The starting design was a 64-residue minibinder that laid one helix and one strand against a prophage protein from Enterococcaceae.

Target sequence: MALNTKKSISITGESKINGQQVIYLNADVTTDSAGNTNINQSITDQNLYRQNRVECRKDVDDFQERVWAIEDELLNEVEEQA

Starting design: MDEELTKEEMKEMRDLAFDLLVDEGPGPVTITITTTGGKITLNEFYEQLREQYGESAVEKLKKL

Modelled complex:
């Protein structure tokens, strides 16, 4: 029997305005052959989001970029090992 | 099939979807997206939103 492994990376984030959570972020990046990433993005305070859209969107953009960077690193590892 | 969204297009579609959904009701708004190999097509994005928020939301988003 051969060893099979699967690695996953879970990352969370949030956007806060004056200490109040406005957006909650979660992503699960998997290194299996399917390479699926599940990204959950929740606006938990709609009023603060509407009042602070530019800042909140920047935070979400930064989170997304972090997720893409993780994906790029893991996908490169899979290709090099093949 | 359909074309893959660029990274910039993914951000734009996300922002448009959030803005639309925030105006639709008072509850928390959650968008869940699954990509494969870091990619998603426009039709896949719409289909996943349709499952979460129904055809009406997708039709409104397409008009933006």
């Amino acid at each position: 029997m051969a060893l099979n492994t699967k690695k996953s990376i879970s990352i969370t984030g949030e956007s806060k305005i004056n200490g109040q959570q406005v957006i909650y972020l979660n992503a699960d990046v998997t290194t299996d052959s399917a390479g699926n990433t599940n990204i959950n993005q929740s606006i938990t305070d709609q009023n603060l989001y509407r009042q602070n859209r530019v800042e909140c969107r920047k935070d979400v953009d930064d989170f997304q970029e972090r997720v893409w960077a993780i994906e790029d690193e893991l996908l490169n590892e899979v290709e090099e090992q093949a | 099939m359909d074309e893959e969204l660029t990274k910039e297009e993914m951000k734009e579609m996300r922002d448009l979807a959030f803005d639309l959904l925030v105006d639709e009701g008072p509850g928390p708004v959650t968008i869940t997206i699954t990509t494969t190999g870091g990619k998603i097509t426009l039709n896949e994005f719409y289909e996943q939103l349709r499952e979460q928020y129904g055809e009406s939301a997708v039709e409104k988003l397409k008009k933006l």

The binder's strand and adjoining loop, residues 29 to 37, paired backbone to backbone with the target's G35 to I43. Its helix ran from target W68, past the acidic E65 and D61, to the basic R57, R53 and R50, with binder F18 resting on target Q41 and I43. All structures and outcomes were computed, each verdict coming from the scoring of a modelled interface and none from an experiment. Each mutant was made from the best design so far, called the template, and compared with it.

## Mutant 1: K7H+R14L+V29T

Binder K7 lay against target W68, R14 touched target Q41 and V60 and formed a salt bridge with D61, and V29 paired with target I43. The mutant was predicted to impair binding. H7 and T29 preserved their predecessors' contacts, but L14 only grazed the target. The lost salt bridge may have contributed, although no replacement was tested alone.

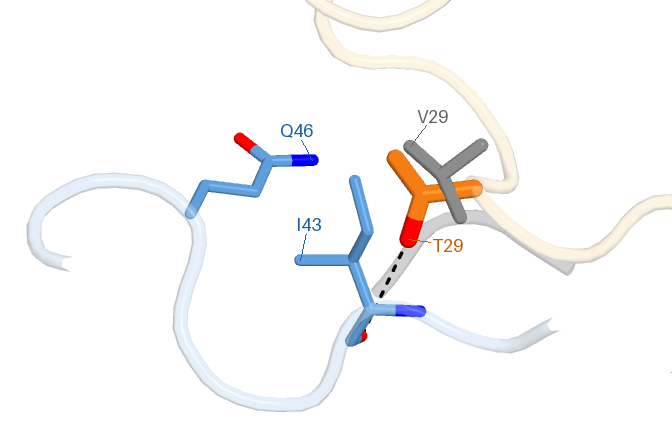
V29T near target I43 and Q46, with the old side chain gray, the new one orange and target residues blue. Here and below, any dashes link polar atoms that lie close in one sampled model; the description keeps to bonds found in a majority of the models.

## Mutant 2: M10F+D15H+P28K

Binder M10 touched target W68, D15 bridged to target R57 but sat near the like-charged D61, and P28 made little contact. This combination was superior by the score and became the template. F10 met target Q64, while H15 lay against target R57 and V60 and hydrogen-bonded to D61. Binder R14 exchanged its salt bridge for hydrogen bonds to target Q41 and Q64. Relief of repulsion between the two aspartates is one plausible explanation.

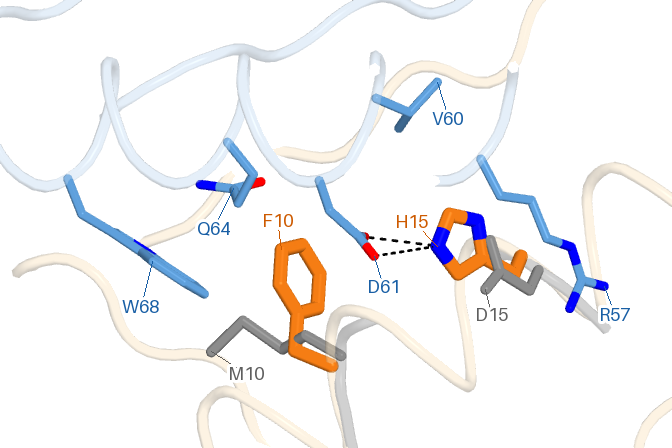
D15H and M10F with target R57, V60, D61, Q64 and W68.

## Mutant 3: H15W+D19W

Binder H15 hydrogen-bonded to target D61, and D19 engaged target Y49, R53 and R57. The two tryptophans were expected to hurt severely. The binder could no longer be placed reliably, perhaps because bulky rings crowded a polar site and left its arginines short of a countercharge.

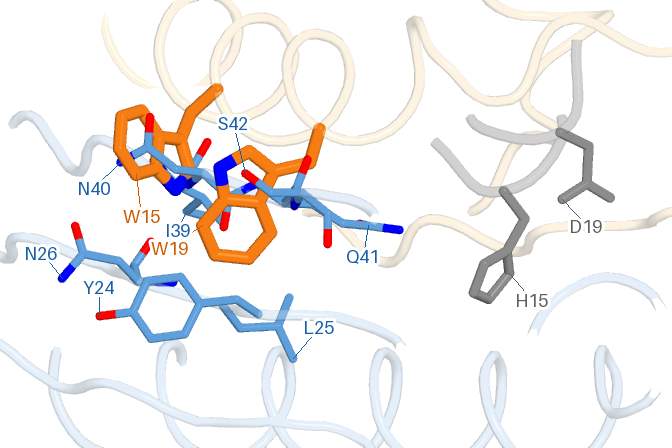
D19W and H15W, superimposed on the template's pose, with target Y24 to N26 and I39 to S42.

## Mutant 4: G25I+T36K

In the template, G25 had no stable contact with the target, and T36 hydrogen-bonded to target N36. The pair was predicted to improve binding and was carried forward. I25 made a backbone hydrogen bond to target Q46, K36 leaned on target A34, and binder V29 settled against target I43. Replacing a flexible glycine may have steadied the loop, though the lysine's share is unknown.

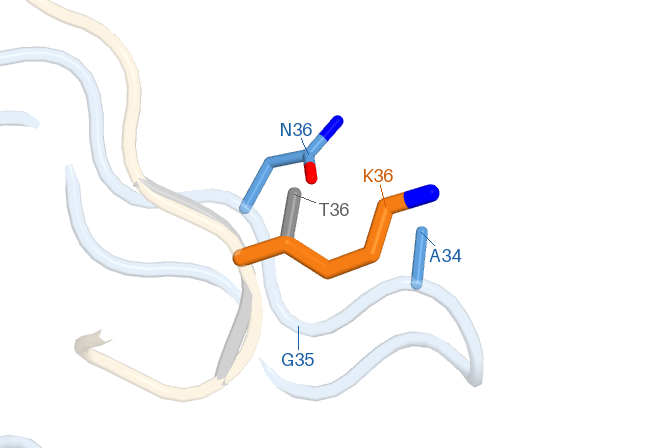
T36K beside target A34, G35 and N36.

## Mutant 5: F18M+V22A

Binder F18 nestled among target I23, Q41, S42, I43 and Y49, while V22 touched target I43 and Q46. The mutant was inferior by the score. M18 reached target V60 but lost I23 and S42, and A22 shifted to target Y49 and R50. A flexible chain and a methyl group probably filled this partly hydrophobic patch less well.

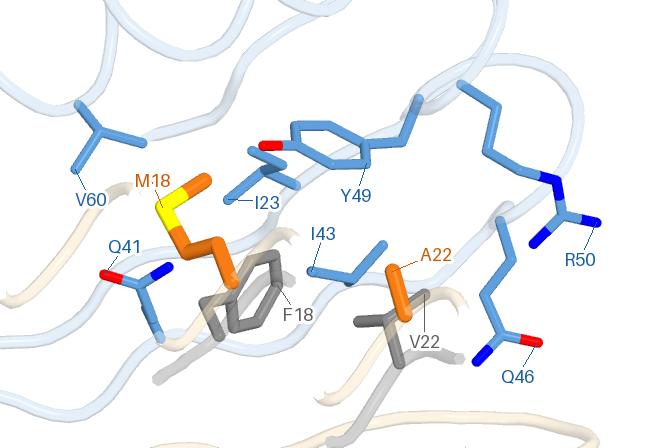
F18M and V22A among target I23, Q41, I43, Q46, Y49, R50 and V60.

## Mutant 6: K7R+F18M+V22A

The same pair was joined by a replacement of binder K7, which rested on target W68. Together they were expected to hurt. R7 added a salt bridge to target D72, but M18 and A22 behaved as before, so a peripheral charge pair apparently could not offset poorer central packing.

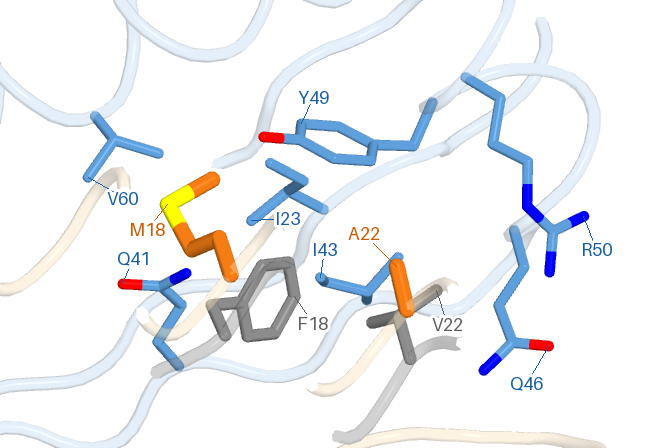
F18M and V22A in the triple mutant, with target residues including I23, I43, Q46 and Y49.

## Mutant 7: R14A+I31H+I33Q

Binder R14 hydrogen-bonded to target Q41 and Q64, while I31 and I33 paired with target Q41 and I39. The replacements were predicted to impair binding greatly. Strand pairing survived, but A14 made no lasting contact and the binder's loop lost its bonds to target Q46. Polar side chains in place of isoleucine may also have loosened the binder's own core.

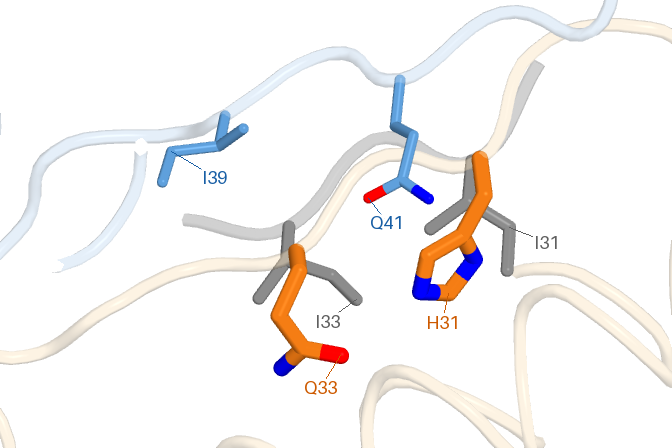
I31H and I33Q opposite target Q41 and I39.

## Mutant 8: K7R+K11L

Both binder lysines touched target W68, and K11 also met target D61 and Q64 and bridged to E65. The mutant was level with the template by the score and was not adopted. L11 kept the packing without the bridge, while R7 paired with target D72. Either the lost bridge was dispensable or the new one compensated.

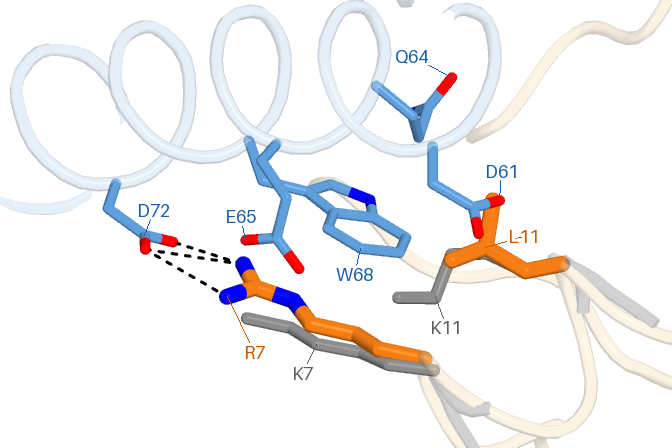
K11L and K7R with target D61, Q64, E65, W68 and D72.

## Mutant 9: K7R+V29P+T35I

Binder K7 touched target W68, while V29 and T35 paired with target I43 and T37. Predicted binding was essentially unchanged, and the template stood. P29 and I35 retained the pairing, and R7 again reached target D72. Proline lacks an amide hydrogen, so position 29 presumably needed only its carbonyl to pair.

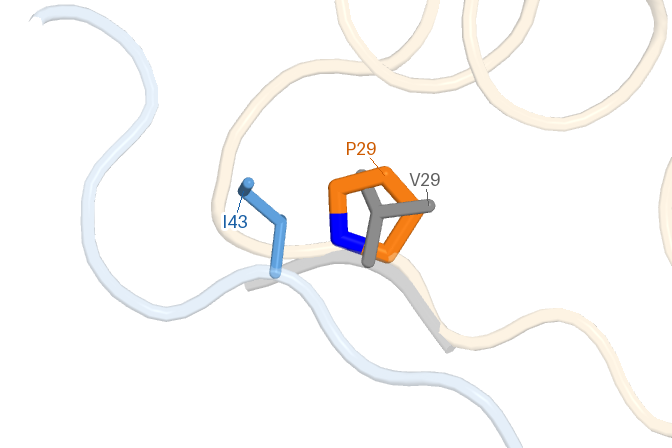
V29P against target I43.

## Mutant 10: R14P+D19T+I31K

Binder R14 bonded to target Q41 and Q64, D19 bridged to target R53 and R57, and I31 paired with target Q41. The mutant was far inferior by the score, and no dependable bound arrangement emerged. A proline within the helix, a missing carboxylate and a charge at a hydrophobic strand position could each have contributed.

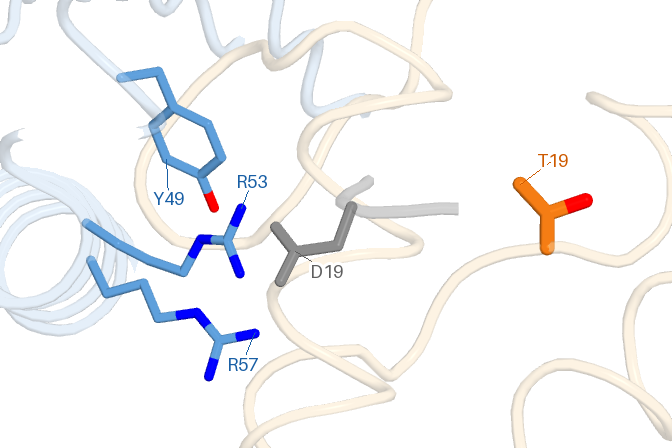
D19T, superimposed on the template's pose, with target Y49, R53 and R57.

## Mutant 11: K11Y+T30N

Binder K11 formed a salt bridge with target E65, and T30 hydrogen-bonded to target S42. These replacements were expected to hurt. Y11 kept the packing but offered E65 only a hydrogen bond, and N30 redirected its bond to target N40. Since leucine had been tolerated at position 11, ring bulk or asparagine's weaker preference for strands may have mattered more than charge.

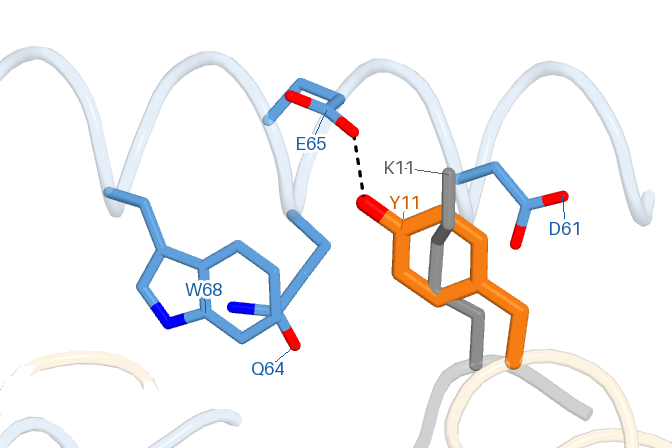
K11Y beside target D61, Q64, E65 and W68.

## Mutant 12: T35M+G37K

Binder T35 and G37 made backbone bonds with target T37 and G35, respectively. The pair was expected neither to help nor to hurt, and was not kept. Both bonds persisted and M35 reached target W68, suggesting that this end of the strand depended mainly on its backbone.

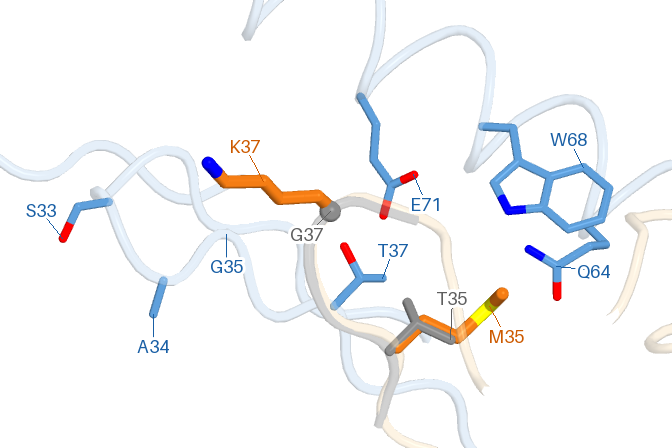
T35M and G37K with target residues including G35, T37, W68 and E71.

## Mutant 13: K28R+I33L

Binder K28 only brushed target I43, and I33 paired with target I39. The mutant was comparable by the score, leaving the template in place. R28 remained marginal and L33 kept the pairing, consistent with replacements that conserved charge and hydrophobicity.

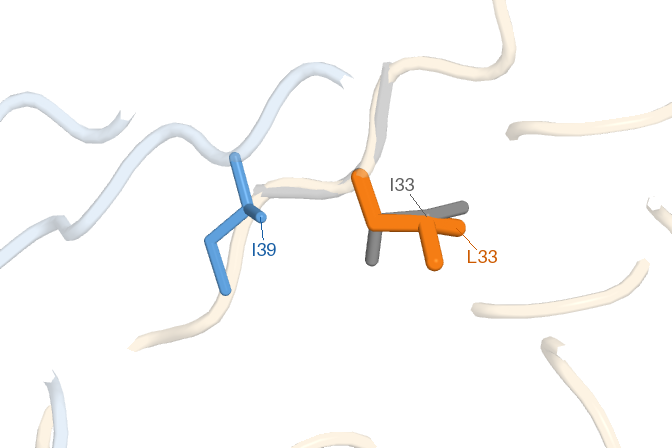
I33L opposite target I39.

## Mutant 14: K7V+V29L+T32V

Binder K7 lay on target W68, V29 lay on target I43, and T32 hydrogen-bonded to target N40. The combination was predicted to impair binding. All three positions kept their packing partners, but V32 had no hydroxyl for N40, and the binder's loop lost its bonds to target Q46. Either polar loss might explain the decline.

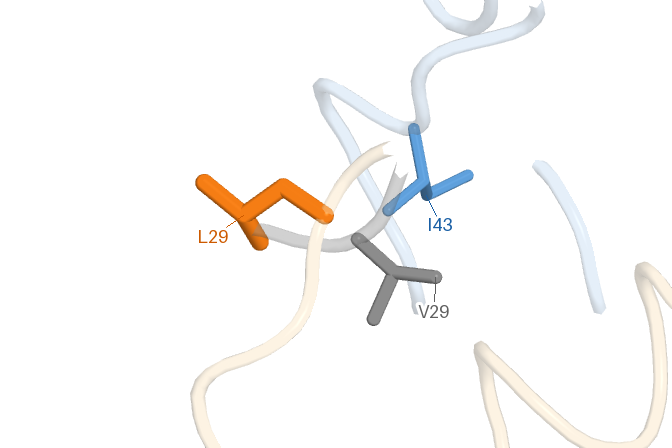
V29L against target I43.

## Mutant 15: K11D+T30I

Binder K11 lay beside target D61 and bridged to E65, while T30 bonded to target S42. This mutant was expected to hurt badly. D11 gave up the lysine's packing and bridge and placed a negative charge near target D61, while I30 touched S42 without a hydrogen bond. Repulsion from the acidic patch probably compounded these losses.

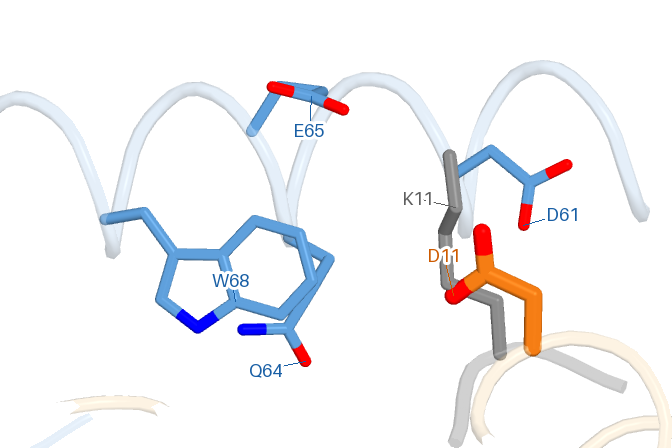
K11D with target D61, Q64, E65 and W68.

## Mutant 16: K7I+V29H

Binder K7 rested on target W68, and V29 both paired with and leaned on target I43. The mutant was inferior by the score. I7 still met W68, but H29 retained only the backbone pairing, and binder R14 lost its bond to target Q41. Histidine may have suited the nonpolar I43 poorly.

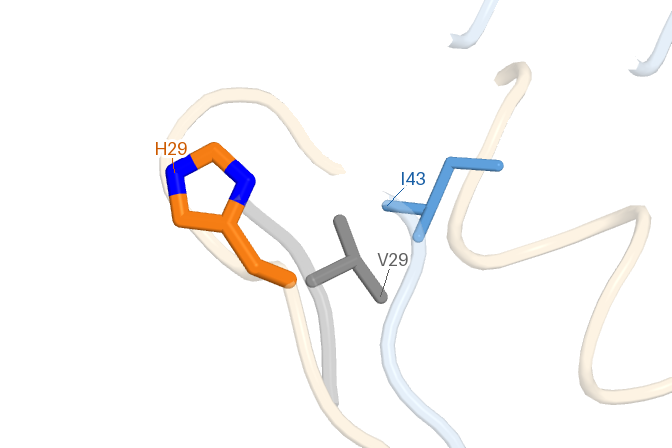
V29H beside target I43.

## Mutant 17: K7R+R14P

Binder K7 touched target W68, and R14 hydrogen-bonded to target Q41 and Q64. The pair was predicted to impair binding. R7 bridged to target D72, whereas P14 merely touched Q41. Because K7R had appeared in neutral mutants, the likelier cause was proline, which removed the hydrogen bonds and may have strained the helix.

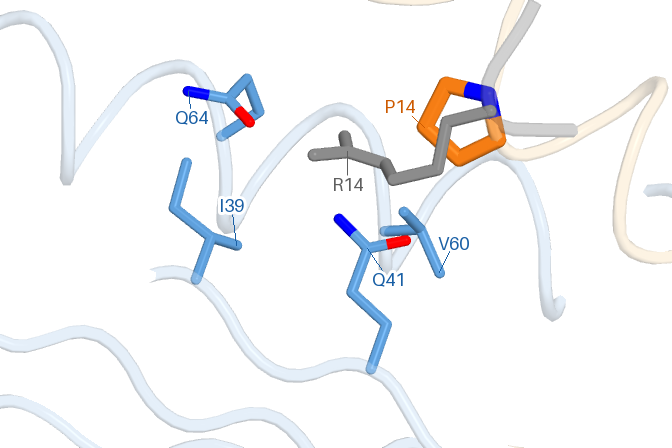
R14P with target I39, Q41, V60 and Q64.

## Mutant 18: V22Y+G37I

Binder V22 sat against target I43 and Q46, and G37 paired with target G35. The mutant was markedly inferior by the score. Yet Y22 added contact with target Y49 and a hydrogen bond to R53, and I37 reached target L75. These contacts do not explain the result, although crowding or loop strain is possible.

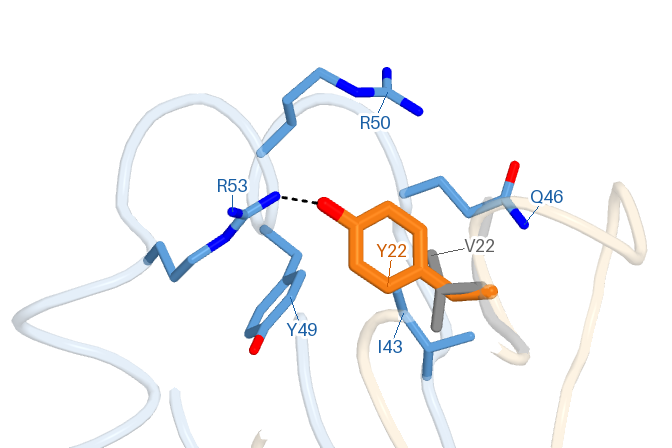
V22Y among target I43, Q46, Y49, R50 and R53.

## The final design and the target's preferences

The best design overall was mutant 4, which carried M10F+D15H+G25I+P28K+T36K. It was superior to the starting design by the score, and its interface was modelled with confidence.

Final design: MDEELTKEEFKEMRHLAFDLLVDEIPGKVTITITTKGGKITLNEFYEQLREQYGESAVEKLKKL

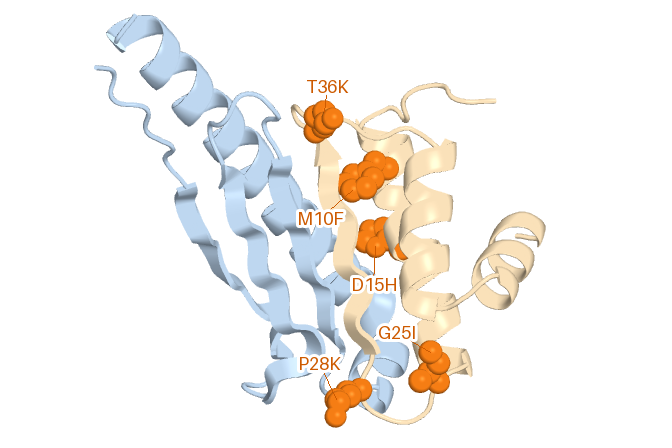
The final complex, with the target pale blue, the binder pale orange and side chains that differ from the start as orange spheres.

The predictions favored a binder that paired a strand with target G35 to I43 and matched the neighboring charges with a helix, although grouped replacements make each positional preference an inference. On the strand, they favored compact nonpolar residues at 29, hydrophobic ones at 31 and 33, and threonines at 30 and 32 to hydrogen-bond with target S42 and N40. Position 35 was permissive, and isoleucine at 25 was favored together with lysine at 36.

On the helix, they favored phenylalanine at 18 and valine at 22 around target I43, aspartate at 19 facing target R53 and R57, and arginine at 14 for target Q41 and Q64. Near the acidic patch, they favored histidine at 15, introduced with phenylalanine at 10, and accepted lysine or leucine at 11. Disfavored mutants placed acidic residues near target D61, tryptophans at 15 and 19, proline within the helix or polar residues at 31 and 33, or made position 22 much smaller or larger.